# An antibody Fv against an acyl carrier protein

An aspartate in a loop of the acyl carrier protein from Myxococcia sits at the centre of a largely acidic site, where side chains from both domains of an antibody Fv converge on it.

Target sequence: MTDIKIKLAIEFSIAESDLEDGLAEYDELSVDSLIRQILDKSIAVDDIACTIVEGPNNLEEVDELRTASAAG

Starting Fv: VH: QVQLVQSGAEVKKPGASVKVSCKASGYTFTKRIIHWVRQAPGQGLEYMGWIRPKNGETNYAQKFQGRVTMTRDTSISTVYMEVRRLRSDDTAVYYCATRERSSYVWGQGTLVTVSS VL: DIVMTQSPSSLSASVGDRVTITCRASQNIYKYLHWYQHEPGKAPKLLIYAASNLAGGVTSRFSGSGSGTDFTLTISTLQPEDFATYYCLQSRSSIRTFGGGTKVDIK

Folding the sequences together gives this model.
Amino acid sequence: MTDIKIKLAIEFSIAESDLEDGLAEYDELSVDSLIRQILDKSIAVDDIACTIVEGPNNLEEVDELRTASAAG
Amino acid sequence: QVQLVQSGAEVKKPGASVKVSCKASGYTFTKRIIHWVRQAPGQGLEYMGWIRPKNGETNYAQKFQGRVTMTRDTSISTVYMEVRRLRSDDTAVYYCATRERSSYVWGQGTLVTVSS
Amino acid sequence: DIVMTQSPSSLSASVGDRVTITCRASQNIYKYLHWYQHEPGKAPKLLIYAASNLAGGVTSRFSGSGSGTDFTLTISTLQPEDFATYYCLQSRSSIRTFGGGTKVDIK
């Protein structure tokens, strides 16, 4: 049997403090890594690849948005 | 500021056990996993595993499966790492570590010497 | 566990040299590779995370590249303070693994 490949897009909003907590709880440095680890624990699938389609992928990018907003 | 303070150095004989503590402060203890890493004299860094203090979940590197136990006491914000059936090649400095934003905070290290 | 093969195990170089250190993973680890600088008796210091991102407070003389299985740390202009041992660390797996380390000696 050949493996079935599924691609999915997910959109959500999250408070910065909740993102920091999630990254620290799972020891991940980026959103795509965090989502991969959470899905890996919740779904019996060995090879989940996650990619950011839109929005910040890490706390540095979140900081850049805040800095740009303060300057603007 | 996030800080991890470890228990003091230990000297053990082969076959004994050692339990190293790592006390966390400066953050909500249950919200970050704690990693354990060791370095034997003249050797590289060796990853041992992690514990999630929220629920006590652990995962150990294959080399340590069956010999290492990690536990926590949330009332004092402390994790413990125990190595059983010590061998001379378990002589190392043992470190705990946790996340702080995009970086890590490391404990000061605990030297465990196993001499026959 | 994922095996990380780091090379060279040691090197000697002069101040001002360009130094290159490599790590190879036993399987695809995408970008989940980090570089640490370590002096014995001190805690390891993160230099590069996710293959190419410079950690806060780290000089731009350090850079990282690669993805998949082959990764490189580069020190563009070696300085006396860069005398240390360097490790790669993969975080693709729940169980992290370090490379064997590269000791950089001056001269």
């Amino acid at each position: 049997m050949t493996d079935i490949k599924i691609k999915l897009a997910i959109e959500f909003s999250i408070a910065e403090s909740d993102l920091e907590d999630g990254l620290a709880e799972y020891d991940e440095l980026s959103v795509d890594s965090l989502i991969r680890q959470i899905l890996d624990k919740s779904i019996a699938v060995d090879d989940i690849a996650c990619t950011i389609v839109e929005g910040p992928n890490n706390l540095e990018e979140v900081d850049e948005l805040r800095t740009a907003s303060a300057a603007g | 500021q996030v800080q991890l303070v470890q228990s003091g150095a230990e000297v053990k004989k082969p076959g004994a056990s050692v339990k190293v503590s790592c006390k966390a402060s400066g953050y909500t203890f249950t919200k970050r996993i704690i990693h354990w890493v060791r370095q034997a004299p003249g050797q590289g860094l060796e990853y041992m595993g992690w514990i999630r203090p929220k629920n006590g979940e652990t995962n150990y590197a294959q080399k340590f499966q069956g010999r290492v136990t990690m536990t926590r006491d949330t009332s004092i914000s402390t994790v413990y790492m125990e190595v059983r059936r010590l061998r001379s090649d378990d002589t190392a400095v043992y470190y705990c570590a946790t996340r702080e934003r995009s970086s890590y905070v490391w404990g000061q290290g605990t030297l465990v010497t196993v001499s026959s | 566990d994922i095996v990380m093969t780091q090379s060279p195990s040691s090197l000697s170089a002069s101040v001002g040299d360009r130094v290159t250190i490599t790590c190879r993973a036993s399987q695809n680890i995408y970008k989940y590779l980090h570089w640490y600088q370590h002096e014995p008796g001190k805690a390891p210091k993160l230099l590069i995370y996710a293959a190419s991102n410079l950690a806060g407070g780290v000089t731009s003389r350090f850079s990282g590249s690669g993805s998949g299985t082959d990764f490189t740390l580069t020190i563009s202009t070696l300085q006396p303070e860069d005398f240390a041992t360097y490790y790669c660390l993969q975080s693709r797996s729940s169980i992290r693994t370090f490379g064997g380390g590269t000791k950089v000696d001056i001269k």

That aspartate, target D27, initially touches VH I33, H35, R99 and Y104, along with VL R96. Binder residues are labelled VH or VL, and numbering runs sequentially along each chain, without an antibody scheme. All structures here are computational predictions, and all outcomes are calculated from their interfaces rather than measured. Each design is compared with the parent sequence, the best one up to that point.

## VH I33W

VH I33, in CDR-H1, rests against target D27. Replacing it with tryptophan is predicted to be helpful, and the edit is carried forward. The indole lies against target Y26 and D27 and hydrogen-bonds to the E25 backbone, while VH R52 gains a salt bridge to E25. This broader fit probably outweighs the loss of the salt bridge between VH R99 and target D27.

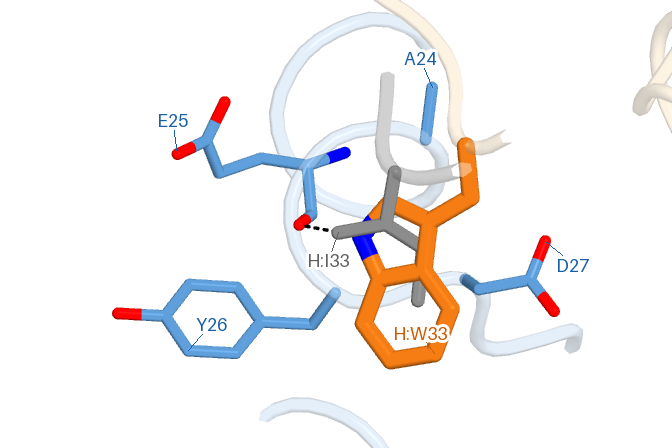
VH I33W, with the old side chain in gray, the new one in orange, and target A24, E25, Y26 and D27 in blue. These views use one predicted model apiece and draw its polar contacts as dashes; some don't hold up in repeat predictions, and the text doesn't count them.

## VL S91D

VL S91, in CDR-L3, only grazes target E28. Aspartate here is predicted to be harmless but brings no gain, so serine stays. The carboxylate finds no steady partner. Elsewhere, changes may cancel: VH R99 regains its salt bridge to target D27 but loses other contacts, and VH R101 loses its bridge to target E20.

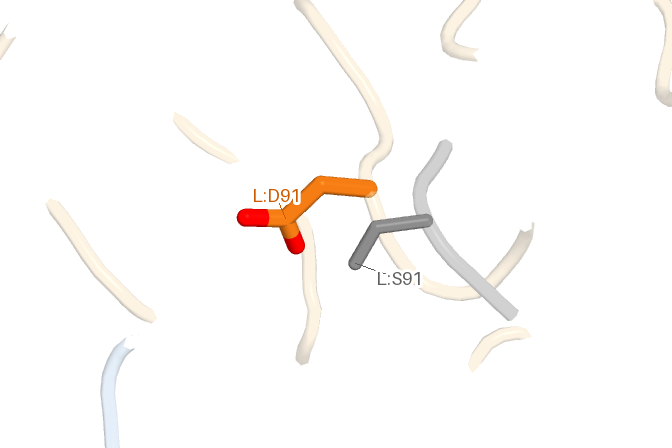
Close-up of VL S91D, with no target residue near enough to draw.

## VL Y32S

VL Y32, in CDR-L1, leans on target S33 and R36 and hydrogen-bonds to the latter. Shrinking it to serine is predicted to be helpful, and this becomes the parent sequence. Serine hardly reaches target R36, but VH R101 gains a hydrogen bond to the target L59 backbone. Removing the ring may let the Fv settle better, since the local contacts alone do not explain the gain.

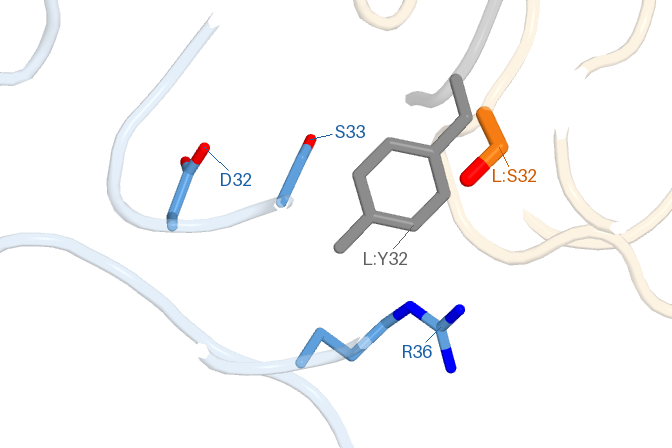
VL Y32S beside target D32, S33 and R36.

## VH Y104F/VL Y30K

Two tyrosines change together, to phenylalanine and lysine respectively. VH Y104, in CDR-H3, hydrogen-bonds to target D27 and touches L29; VL Y30, in CDR-L1, meets target R36, D47, I48 and the D46 backbone. The pair is predicted to be very harmful and is dropped. No reliable model of the complex emerges. Losing the hydroxyl at target D27 or the ring near R36 could each matter, but their effects cannot be separated.

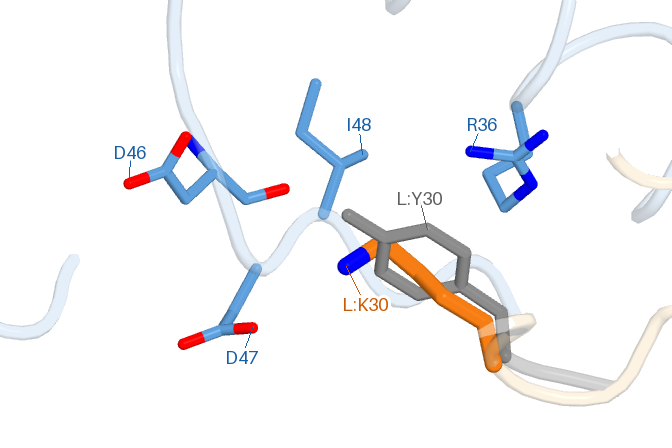
VL Y30K laid onto the parent's pose, with target R36, D46, D47 and I48.

## VH S102Q

VH S102, in CDR-H3, hydrogen-bonds to target E60. Lengthening it to glutamine is predicted to be helpful, and the edit is kept. Its extra reach is the likely reason: it hydrogen-bonds to the target L29 backbone while lying against L59 and E60. Nearby, VL Y49 and G56 gain contacts with target E60, and VL N53 with target N58.

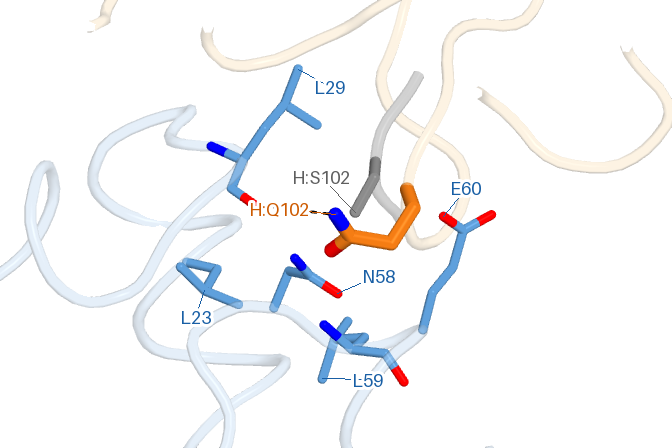
VH S102Q among target L23, L29, N58, L59 and E60.

## VH R99W

VH R99, in CDR-H3, runs along target L23, A24 and L29 and hydrogen-bonds to the E28 backbone. Tryptophan in its place is predicted to be very harmful, so arginine remains. The indole keeps that bond and touches more residues, yet VH Q102 loses its hold on target L59 and the L29 backbone. The rigid ring probably disturbs its neighbours' fit.

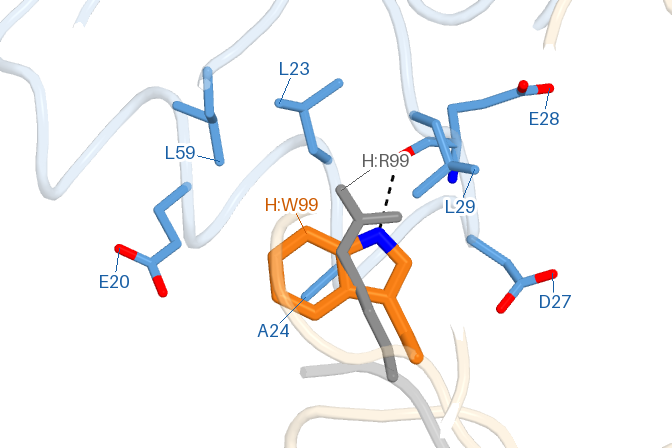
VH R99W with target E20, L23, A24, D27, E28, L29 and L59.

## VH R99L/Q102R

Leucine now replaces VH R99, the partner of the target E28 backbone, while arginine replaces VH Q102, which meets target L29, L59 and E60. This combination is predicted to be strongly harmful and is discarded. The leucine touches target D27 and L29, and the new arginine forms a salt bridge with D63. Both positions lose their hydrogen bonds to the target backbone, which an added charge pair apparently cannot repay.

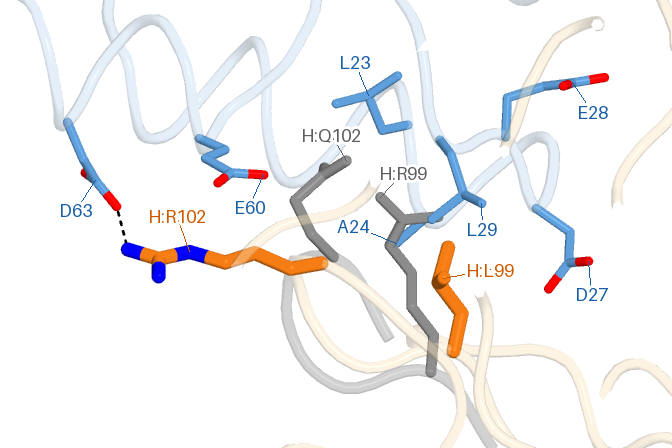
VH R99L/Q102R with target L23, A24, D27, E28, L29, E60 and D63.

## VL H34F

VL H34, in CDR-L1, lightly brushes target L29. A change to phenylalanine is predicted to be harmful, and histidine is retained. The ring makes fuller contact with L29, but VL Y49 no longer rests on target E60 and VL N53 loses its bond to target N58. The added bulk may shift this edge of the interface.

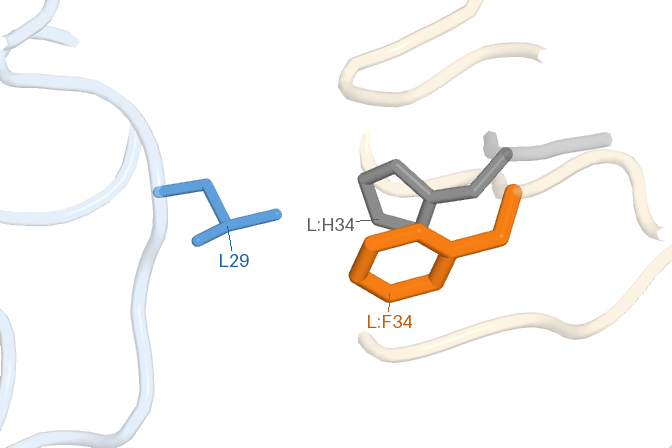
VL H34F next to target L29.

## VL Y30F

VL Y30 now covers target R36, I48 and A49, with hydrogen bonds to D47 and the I48 backbone. Removing its hydroxyl is predicted to be harmless, without improving on the parent sequence. Phenylalanine loses both bonds but touches all four residues, suggesting that the ring does most of the work.

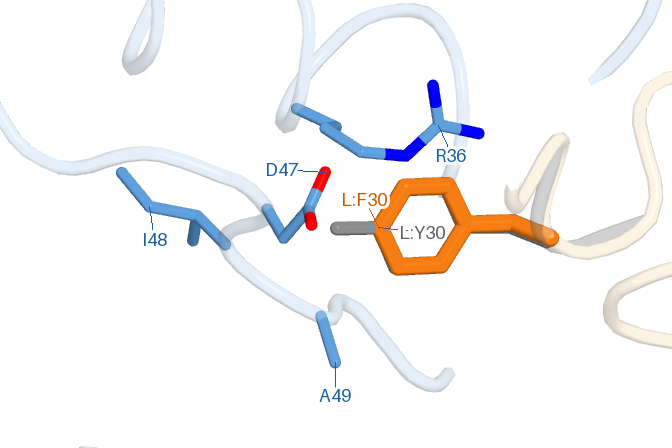
VL Y30F against target R36, D47, I48 and A49.

## VH R99L

VH R99, lying along target L23, A24 and L29, changes to leucine alone. The edit is predicted to be harmful and is set aside. Leucine touches target D27 and L29, but its side chain cannot bond to the E28 backbone, a likely cost. The penalty is smaller than with VH R99L/Q102R, implying that Q102R adds harm in that pair.

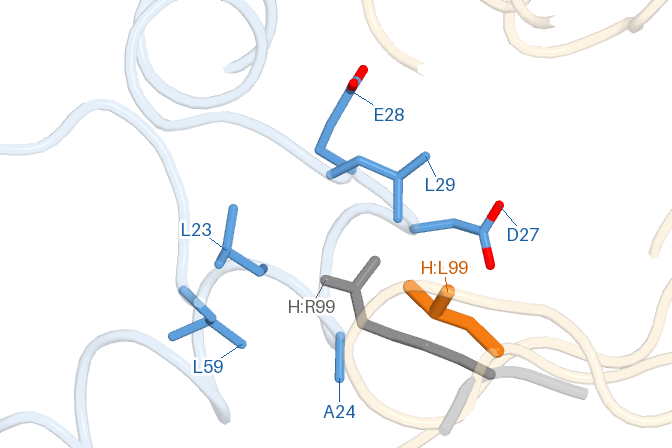
VH R99L with target L23, A24, D27, E28, L29 and L59.

## VL L54R

VL L54, in CDR-L2, is only just within reach of target E60. Arginine here is predicted to be neutral, leaving the parent sequence unchanged. It forms no salt bridge with E60, probably because the position is too peripheral.

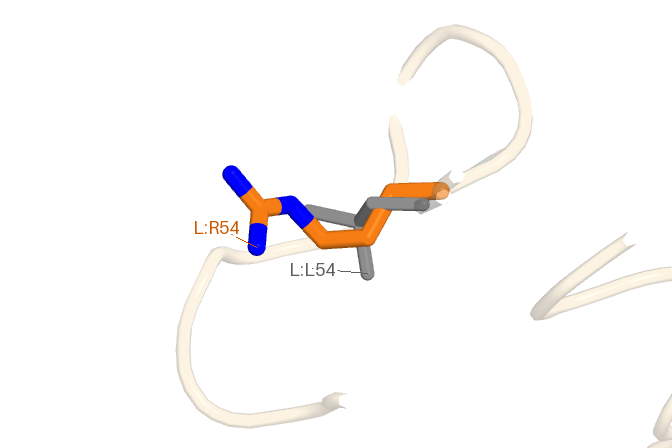
Close-up of VL L54R, with no target residue near enough to draw.

## VL L54G

The same leucine, at the fringe of target E60, becomes glycine. Losing the side chain is predicted to be harmless, though the edit is not adopted. Contact stays marginal, again suggesting that this side chain contributes little to recognition.

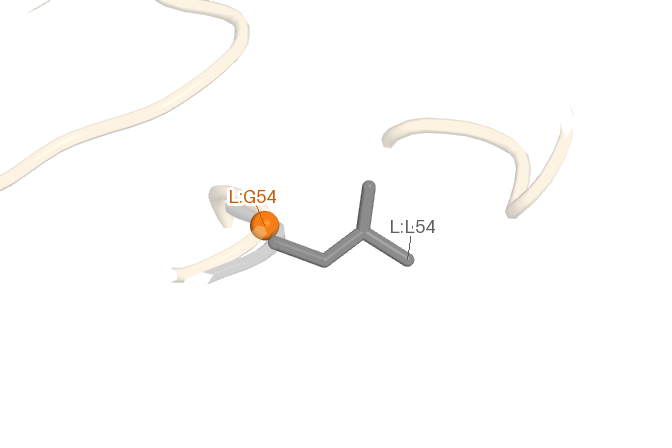
Close-up of VL L54G, with no target residue in drawing range.

## VH R99Y

Tyrosine takes the place of VH R99, which contacts target L23, A24, E28 and L29. The result is predicted to be very harmful, and arginine stays. The ring touches target A24 and L29 but loses L23 and the E28 backbone bond. Taken together, the replacements suggest that this spot suits a slender, flexible chain ending in a charged hydrogen-bond donor.

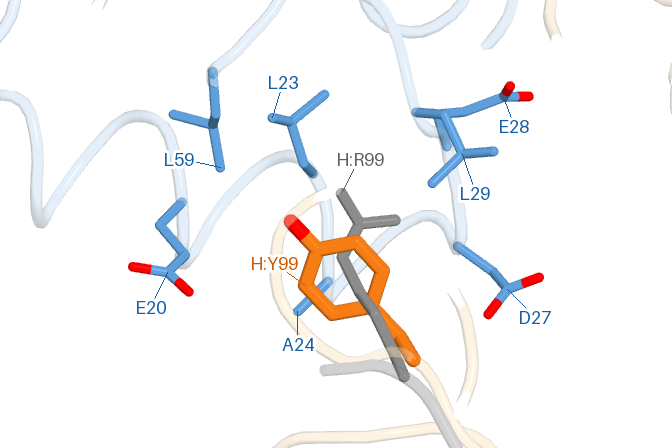
VH R99Y with target E20, L23, A24, D27, E28, L29 and L59.

## VL R92K

VL R92, in CDR-L3, forms a salt bridge with target D40 but sits near the positive charge of target R36. Switching to lysine is predicted to be neutral, so the parent sequence stands. Lysine gives up the bridge and rests against R36, apparently an even trade.

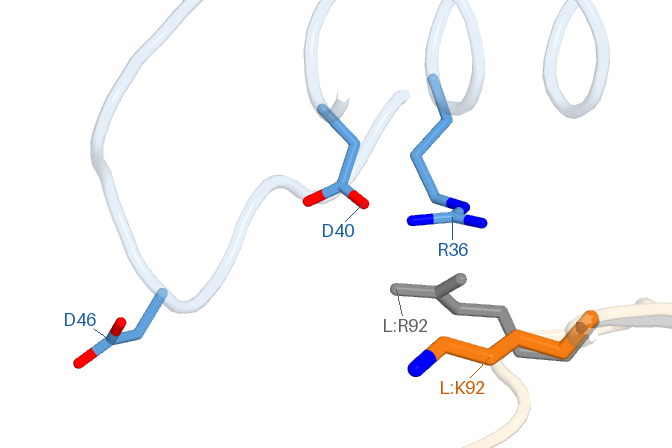
VL R92K near target R36, D40 and D46.

## VL Y30R

VL Y30 spreads its ring over target R36, I48 and A49. Substituting arginine is predicted to be harmful, and tyrosine is kept. Arginine gains a salt bridge to target D47 but loses contact with R36 and I48. Since phenylalanine is tolerated, aromatic coverage seems to matter more here than charge pairing.

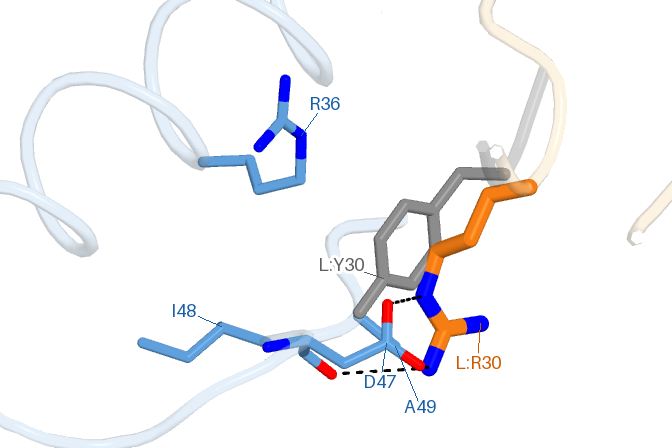
VL Y30R with target R36, D47, I48 and A49.

## VL S32Q

VL S32 skims target S33 and R36. Glutamine is predicted to be harmless but no better, so serine remains. The amide hydrogen-bonds to target E28 and R36 and touches S33. These gains may only offset the cost of desolvating and ordering a longer side chain.

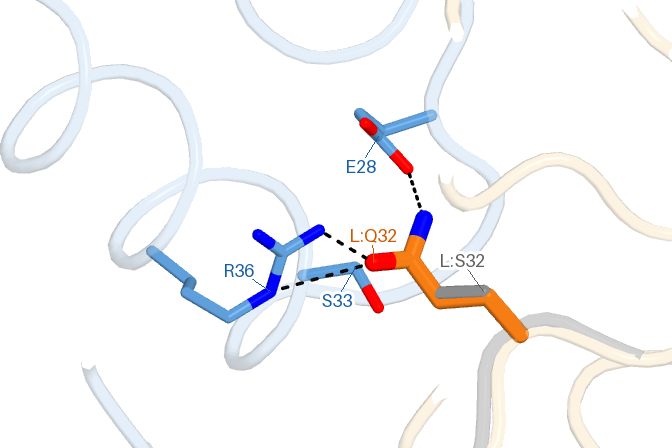
VL S32Q with target E28, S33 and R36.

## VL A55L/R92K

VL A55, in CDR-L2 and in faint contact with target E60, becomes leucine, while VL R92, paired with target D40, becomes lysine. Together they are predicted to be helpful, and both are kept. Leucine still scarcely meets E60, and lysine lies against target R36 despite their like charges. Because VL R92K alone is neutral, the gain probably comes from VL A55L or the combination, but the contacts do not explain it.

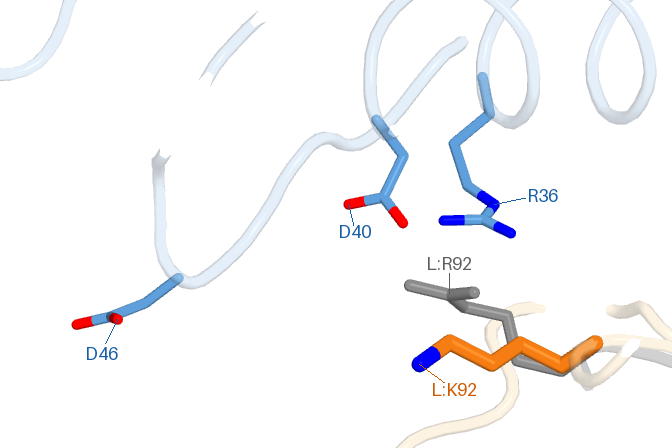
The VL R92K edit of this pair, with target R36, D40 and D46.

## What this target wants from a binder

The best design combines VH I33W/S102Q with VL Y32S/A55L/R92K. Its interface is confidently modelled and is predicted to be far better than the starting one.

Final Fv: VH: QVQLVQSGAEVKKPGASVKVSCKASGYTFTKRWIHWVRQAPGQGLEYMGWIRPKNGETNYAQKFQGRVTMTRDTSISTVYMEVRRLRSDDTAVYYCATRERQSYVWGQGTLVTVSS VL: DIVMTQSPSSLSASVGDRVTITCRASQNIYKSLHWYQHEPGKAPKLLIYAASNLLGGVTSRFSGSGSGTDFTLTISTLQPEDFATYYCLQSKSSIRTFGGGTKVDIK

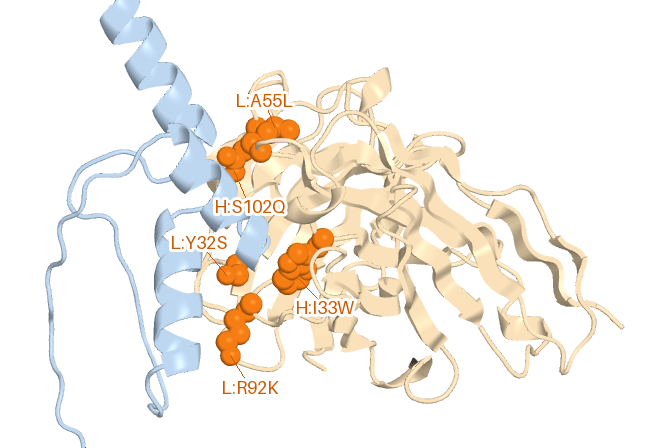
The whole final complex, with the target in pale blue, the binder in pale orange and side chains that differ from the start as orange spheres.

The predictions favor a binder that surrounds target D27 with polar partners, here VH H35, VH Y104 and VL R96. Basic residues meet the surrounding acids: VH K31 pairs with target D21, VH R52 and K54 with target E25, and VH R101 with target E16, E20 and D63. None of these positions is tested on its own.

The clearest preference is for side chains that lie along the target and hydrogen-bond to its backbone: tryptophan at VH 33, arginine at VH 99 and glutamine at VH 102. The models also favor an aromatic ring at VL 30, serine or glutamine over tyrosine at VL 32, and leucine at VL 55 alongside lysine at VL 92. VL 54 is tolerant.

The predictions argue against replacing VH R99 with leucine or an aromatic residue, placing phenylalanine at VL 34, or combining VH Y104F with VL Y30K. Even on this acidic surface, they do not favor a new salt bridge that comes at the expense of backbone hydrogen bonds or aromatic contact.